# Nanobody mutations against a dinitrogenase iron-molybdenum cofactor biosynthesis domain-containing protein

The target is a bacterial dinitrogenase iron-molybdenum cofactor biosynthesis domain-containing protein, or possibly one domain of it: MKVIVTSTGDTLETPVDPRLGRAAKFILYDTETKEFSVIDNSASVAAAHGAGVTAGQTIADAGAEAVITGNCGPRAFQVLSAAGIKVYVGASGTVADAIEQFEEGKLQQAGDANVQGHFGLA

Starting nanobody binder (VHH), numbered sequentially along the chain: EVQLVESGGGLVQPGGSLTLSCAASGFTFSKNAMAWYRQAPGKKRELVAGIVREHFKKYMDSVKGRFTISRDNAKNSVYLQMNSLRAEDTAVYYCARDSLGGSFSEEDIDSWGQGTLVTVSS

A model of the two together, with the target as the first chain:
């Protein structure tokens, strides 16, 4: 399974970038082969508009089945969902930490119907 | 003092196998990314494989499927299993430490072993 983690830098020991559309880098990881690579996201970061759409296309073109990030806005979520890409939120620490959290089942998939809580404020 | 000591090099026929070992000391081994580089005569030194933490791996394209990097944090050791060896794999192989989280750029390597010679010849 190929997953992308949004990253502030180009190593697995750099922090997760909490932004999806304007993350500095994407780290592509294959959970089966254990191999990783770095994808530049500078085109989306430089875009005046549509960073989430541009990032979503980059993620889809990389063949990712899931994205791991801190936060995901509604528009980015719609784009990724329409592409059949699952979004996991609440990742923290380094990119490597986020991948381990994902593999341990500790990250929440965005749009999960199992939502009870005190959210909803603007 | 950081020390990296390679072993396991030698003469092998095409199609053969070797296992390289690197014994590390003088630093907290488990917190450092480790790599194997090689240098053939007249060529620049190049990354062969890298490992971050226990299982995040990176390989150069020409060795994928033939070589496997692994580490044993209890023994402070990193290994390179080399299968289906070819004449072009002939080189001095170097153990390397990347304390910057595993960019595996040669400029970011802060410690090198002395090297072990692998010769693939009939």
């Amino acid at each position: 399974m190929k997953v992308i983690v949004t990253s502030t830098g180009d190593t697995l020991e750099t922090p997760v970038d909490p932004r999806l559309g304007r993350a500095a880098k994407f780290i592509l990881y294959d959970t089966e082969t254990k191999e990783f690579s770095v994808i530049d996201n500078s085109a989306s970061v430089a875009a005046a508009h549509g960073a989430g759409v541009t990032a979503g296309q980059t993620i889809a073109d990389a063949g990712a089945e899931a994205v791991i990030t801190g936060n995901c806005g509604p528009r980015a979520f719609q784009v990724l969902s329409a592409a059949g890409i699952k979004v996991y939120v609440g990742a923290s620490g380094t990119v490597a930490d986020a991948i381990e959290q994902f593999e341990e089942g500790k990250l929440q998939q965005a749009g999960d119907a199992n939502v009870q809580g005190h959210f909803g404020l603007a | 003092e950081v020390q990296l000591v390679e072993s396991g090099g030698g003469l092998v026929q095409p199609g053969g196998s070797l296992t390289l070992s690197c014994a590390a000391s003088g630093f907290t081994f488990s917190k450092n990314a480790m790599a194997w580089y090689r240098q053939a005569p007249g060529k620049k030194r190049e990354l062969v494989a890298g490992i971050v933490r226990e299982h995040f791996k990176k390989y150069m394209d020409s060795v994928k499927g033939r070589f496997t990097i692994s580490r044993d944090n209890a023994k402070n050791s990193v290994y390179l299993q080399m299968n289906s060896l070819r004449a072009e794999d002939t080189a001095v192989y170097y153990c390397a430490r990347d304390s910057l989280g595993g960019s595996f750029s040669e400029e970011d390597i802060d410690s090198w072993g002395q090297g072990t010679l692998v010769t693939v010849s009939s």

All complexes here are modelled, and the binding outcomes drawn from them are predictions, not measurements.

Step 1. Our calculations indicate that G102M strongly disfavors complex formation compared with the starting design, which remains the reference. G102, in the binder's CDR3, only grazes target T11 and F36, and with methionine there the binder cannot be reliably placed on the target. The loop may need glycine's small size or its backbone freedom.

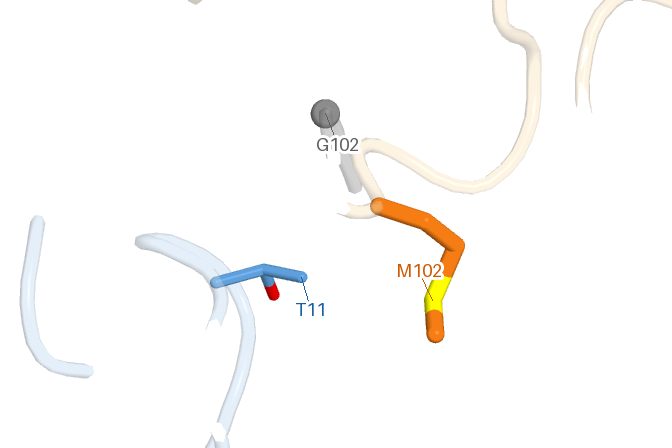
G102M beside target T11, with the old side chain in gray, the new one in orange and the target in blue. Only one of the repeated predictions is pictured each time, with dashes for its possible hydrogen bonds; only those that persist from model to model count as bonds in the text.

Step 2. Predicted binding after L100S is stronger, and this variant becomes the reference. Leucine and serine at this CDR3 position both make only marginal contact with target T11, so the local contacts do not explain the gain. Elsewhere, binder V52 now meets target E13 and binder F56 meets target E100, which may reflect a small shift in how CDR2 sits.

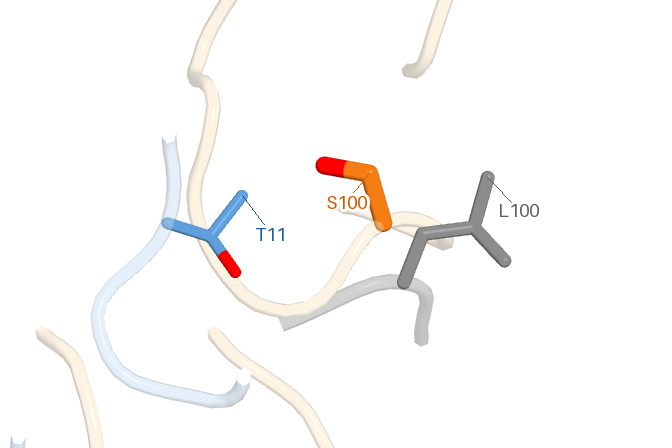
L100S shown with target T11.

Step 3. Relative to the reference, S103R is expected to improve binding, and it is carried forward alongside L100S. The CDR3 serine just brushes target T11, whereas arginine lies against target D10 and forms a salt bridge with it. The new charge pair probably outweighs the accompanying loss of contact between binder F56 and target E100.

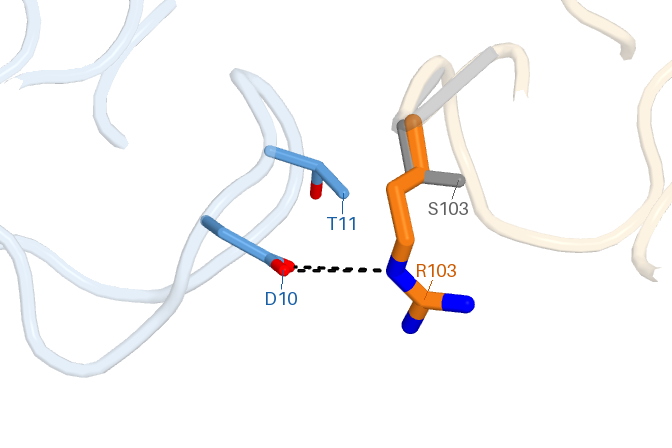
S103R shown with target D10 and T11.

Step 4. Introduced into the binder, R103L gives a computed affinity that is severely compromised, so the reference keeps R103. Leucine rests against target D10 and T11 but cannot form the salt bridge. Nonpolar contact appears to be a poor substitute for a positive charge beside this aspartate.

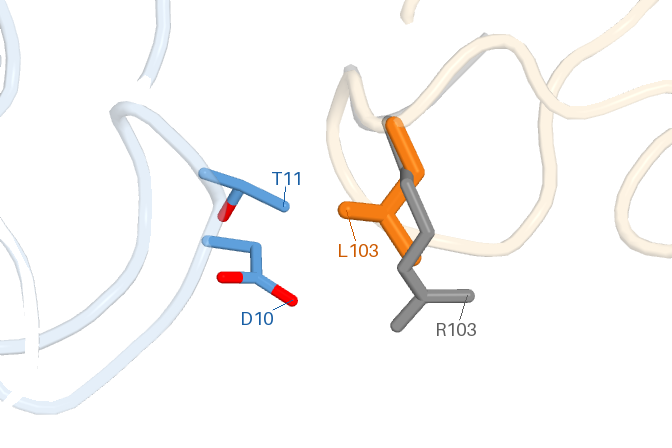
Close-up of R103L with target D10 and T11.

Step 5. Due to R53E, the modelled interaction is badly undermined, and the mutation is dropped. In the binder's CDR2, R53 forms salt bridges with target E13, D97 and E100, hydrogen-bonds to T94 and lies against A96. The glutamate variant yields no dependable binding arrangement, plausibly because it removes arginine's network and brings a negative charge to an acidic patch.

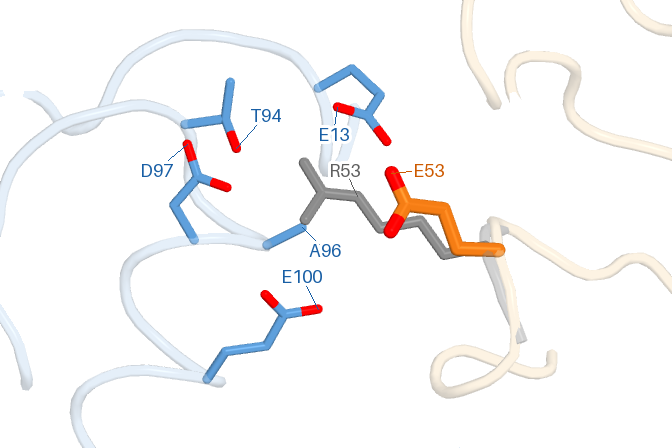
The R53E variant laid onto the earlier design's pose, with target E13, T94, A96, D97 and E100.

Step 6. If G102I is applied to the binder, binding is predicted to fall sharply, so glycine stays. In place of the complex in which G102 lightly touches target T11 and F36, no well-defined one emerges. Like methionine, the branched isoleucine may crowd the site or restrict the shape of the loop.

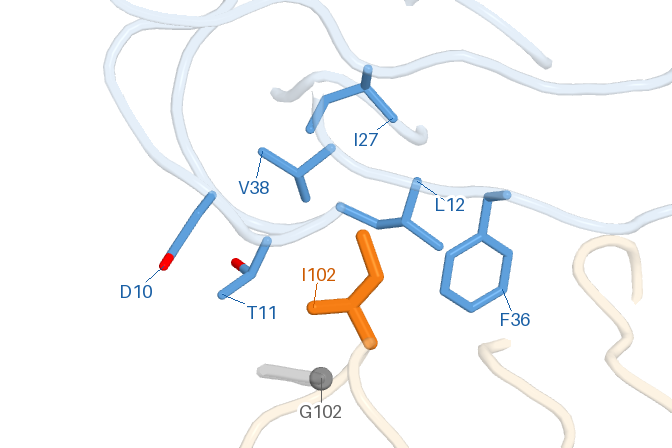
G102I among target D10, T11, L12, I27, F36 and V38.

Step 7. Calculations indicate that R103P heavily disfavors the complex, and the reference is unchanged. Proline still contacts target D10 but gives up the salt bridge, and its ring may also constrain CDR3. A new salt bridge between binder K64 and target E35 is evidently not enough to compensate.

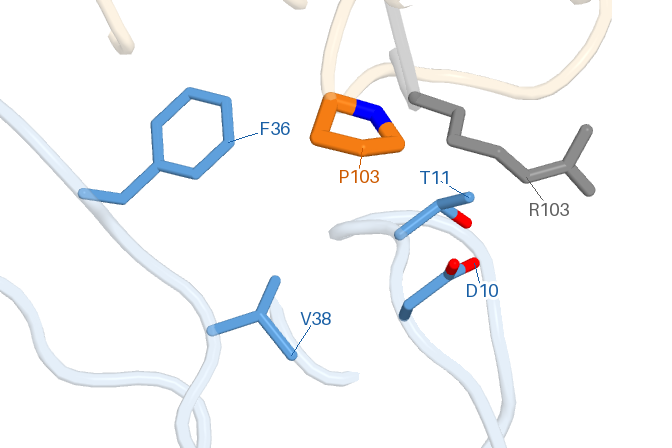
R103P shown with target D10, T11, F36 and V38.

Step 8. Modelled binding after R53L is much weaker, so R53 is retained. Leucine only skims target E13 and A96, with none of arginine's salt bridges or its hydrogen bond, and binder V52 also loses its contact with target E13. Since an uncharged residue fares badly too, charge repulsion is unlikely to be the whole explanation for R53E.

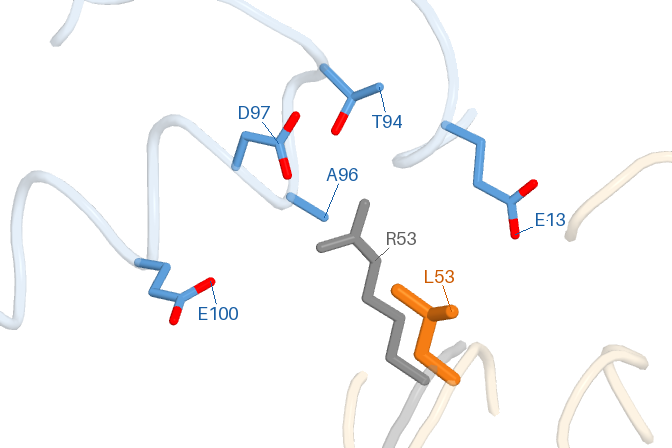
R53L shown with target E13, T94, A96, D97 and E100.

Step 9. The predicted effect of G102L, relative to the reference, is to reduce binding greatly, and it is not kept. Glycine's faint contacts with target T11 and F36 again give way to an uncertain placement of the binder. Three bulky hydrophobic residues now behave alike, suggesting that a position with little contact need not have room to spare.

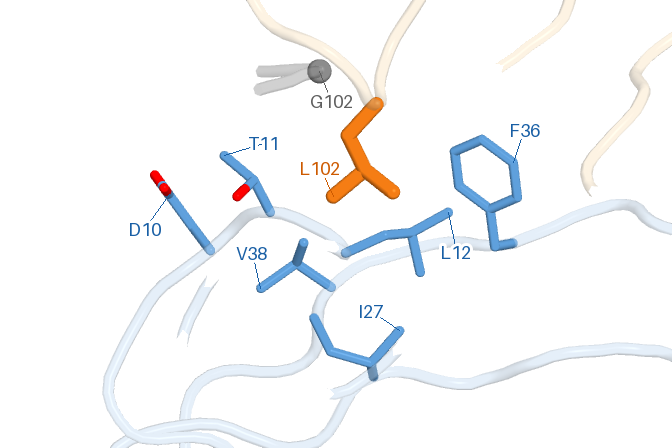
G102L among target D10, T11, L12, I27, F36 and V38.

Step 10. Placed in the binder, R53K leaves the expected affinity greatly compromised, and the reference stands. Lysine preserves the positive charge that pairs with target E13, D97 and E100, yet the variant finds no convincing docked position. The patch seems to need arginine's broad guanidinium group, which can engage several partners at once more readily than lysine's amine.

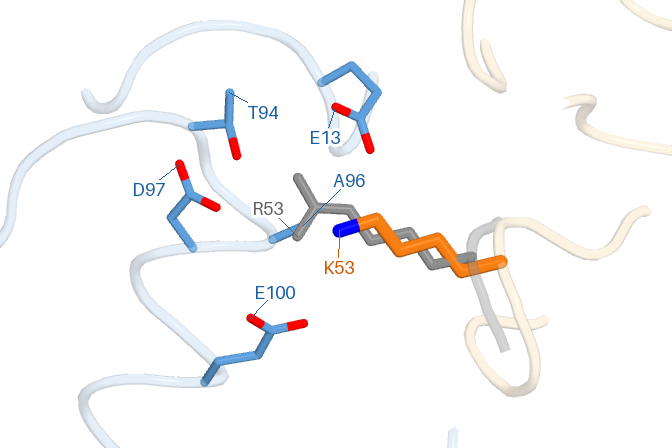
Close-up of R53K with target E13, T94, A96, D97 and E100.

Step 11. With G101L, the computed interaction is seriously undermined, so G101 remains. This CDR3 glycine sits at the edge of contact with target T11, L12 and E13, while leucine presses against E13 alone. A hydrophobic group beside a carboxylate may be unfavorable, or the loop may depend on glycine's flexibility here as well.

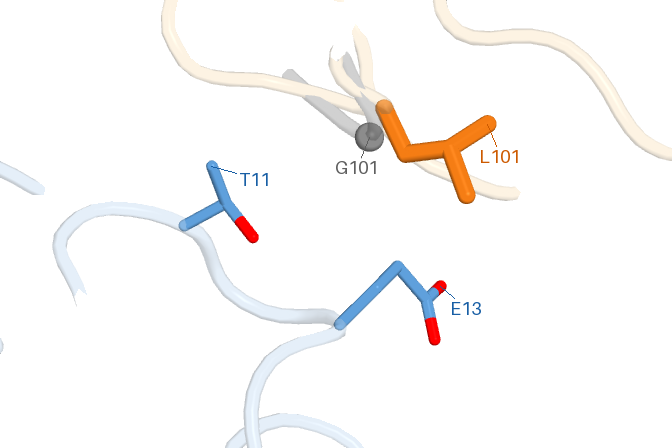
G101L shown with target T11 and E13.

Step 12. If K57L is applied, predicted binding goes up, and the mutation joins L100S and S103R in the reference. Both residues at this CDR2 position make main-chain hydrogen bonds with the backbone of target K34 and F36, and both lie against K34. Leucine may help by keeping that contact without setting one positive charge beside another. Binder H55 also gains a backbone hydrogen bond to target Y29.

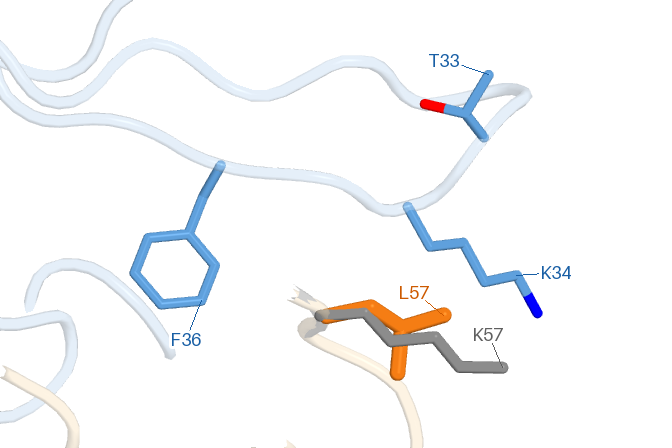
K57L shown with target T33, K34 and F36.

Step 13. By our calculations, R103Q strongly disfavors complex formation, and arginine is kept. Glutamine contacts target D10 and T11, as arginine does in the current reference, but it makes no salt bridge. Taken with leucine and proline, this points to the charge pair as the important feature, one that neutral polarity does not replace.

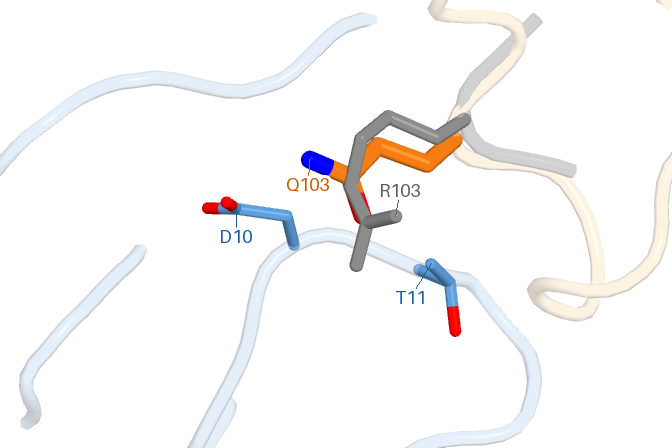
Close-up of R103Q with target D10 and T11.

Step 14. Binding after F56L is predicted to be far weaker, so the reference keeps F56. This CDR2 ring nestles among target L12, Y29, F36, A96 and I99. Leucine reaches all of these except F36, and the hydrogen bond from binder H55 to target Y29 disappears. A new backbone hydrogen bond between binder G101 and target L12 does not offset the losses, suggesting that the site prefers a larger, aromatic side chain.

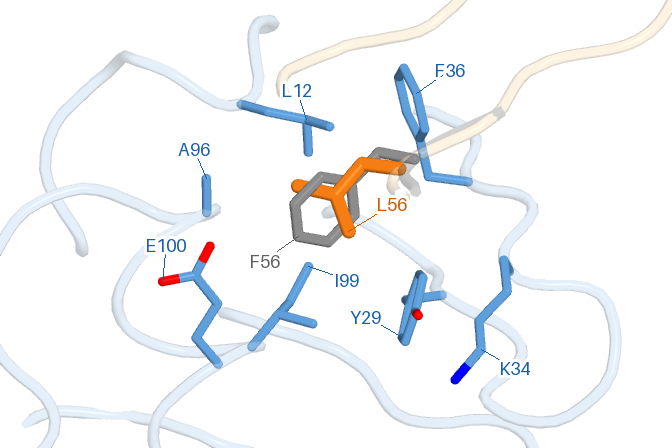
F56L among target L12, Y29, K34, F36, A96, I99 and E100.

Step 15. Compared with the reference, F56H greatly reduces computed binding and is not adopted. Phenylalanine fits against the largely hydrophobic surface around target L12, F36 and I99, whereas the histidine variant cannot be positioned with any certainty. Histidine is aromatic but smaller and more polar, so a ring alone appears insufficient.

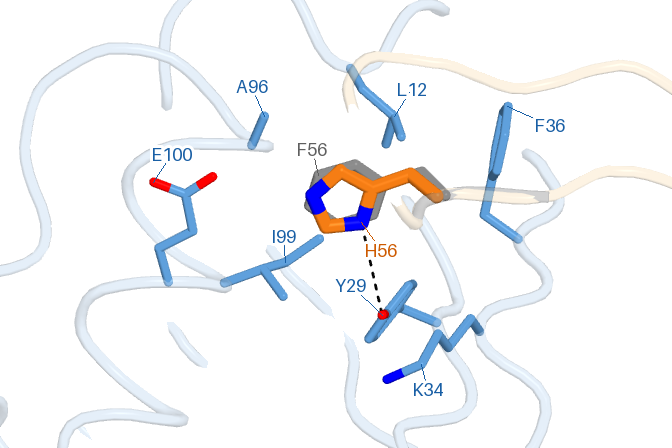
F56H among target L12, Y29, K34, F36, A96, I99 and E100.

The best design overall carries L100S, S103R and K57L: EVQLVESGGGLVQPGGSLTLSCAASGFTFSKNAMAWYRQAPGKKRELVAGIVREHFLKYMDSVKGRFTISRDNAKNSVYLQMNSLRAEDTAVYYCARDSSGGRFSEEDIDSWGQGTLVTVSS

It is predicted to bind far better than the starting design, although confidence in its modelled interface is only moderate.

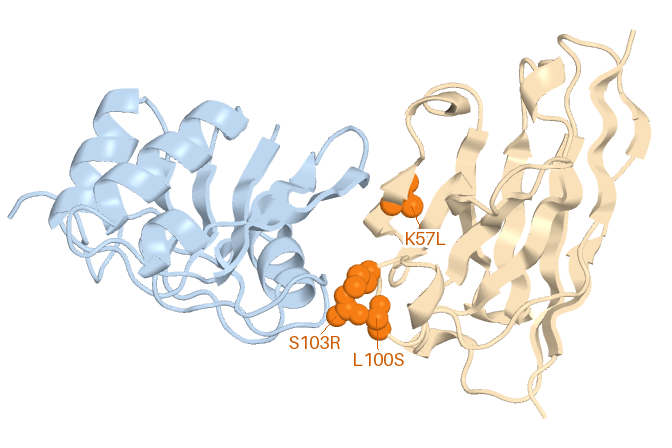
The whole final complex, with the target in pale blue, the binder in pale orange and the side chains that differ from the start as orange spheres.

Against this target, the predictions favor an interface carried mainly by the binder's CDR2. Position 53 calls for arginine to span the acidic patch of target E13, D97 and E100. Position 56 calls for a large nonpolar ring, here phenylalanine, against target L12, Y29, F36, A96 and I99. The backbone of position 57 pairs with the target strand at K34 and F36, where leucine is preferred to lysine. Binder V52, H55, K58, Y59 and F104 add surrounding contacts, but their side-chain preferences are untested.

In CDR3, the predictions favor arginine at 103 to pair with target D10, serine over leucine at 100, and glycine at 101 and 102. The changes they argue against are bulky hydrophobic residues in place of those glycines, uncharged replacements for R103, smaller or more polar residues at 56, and substitution of R53, even by lysine.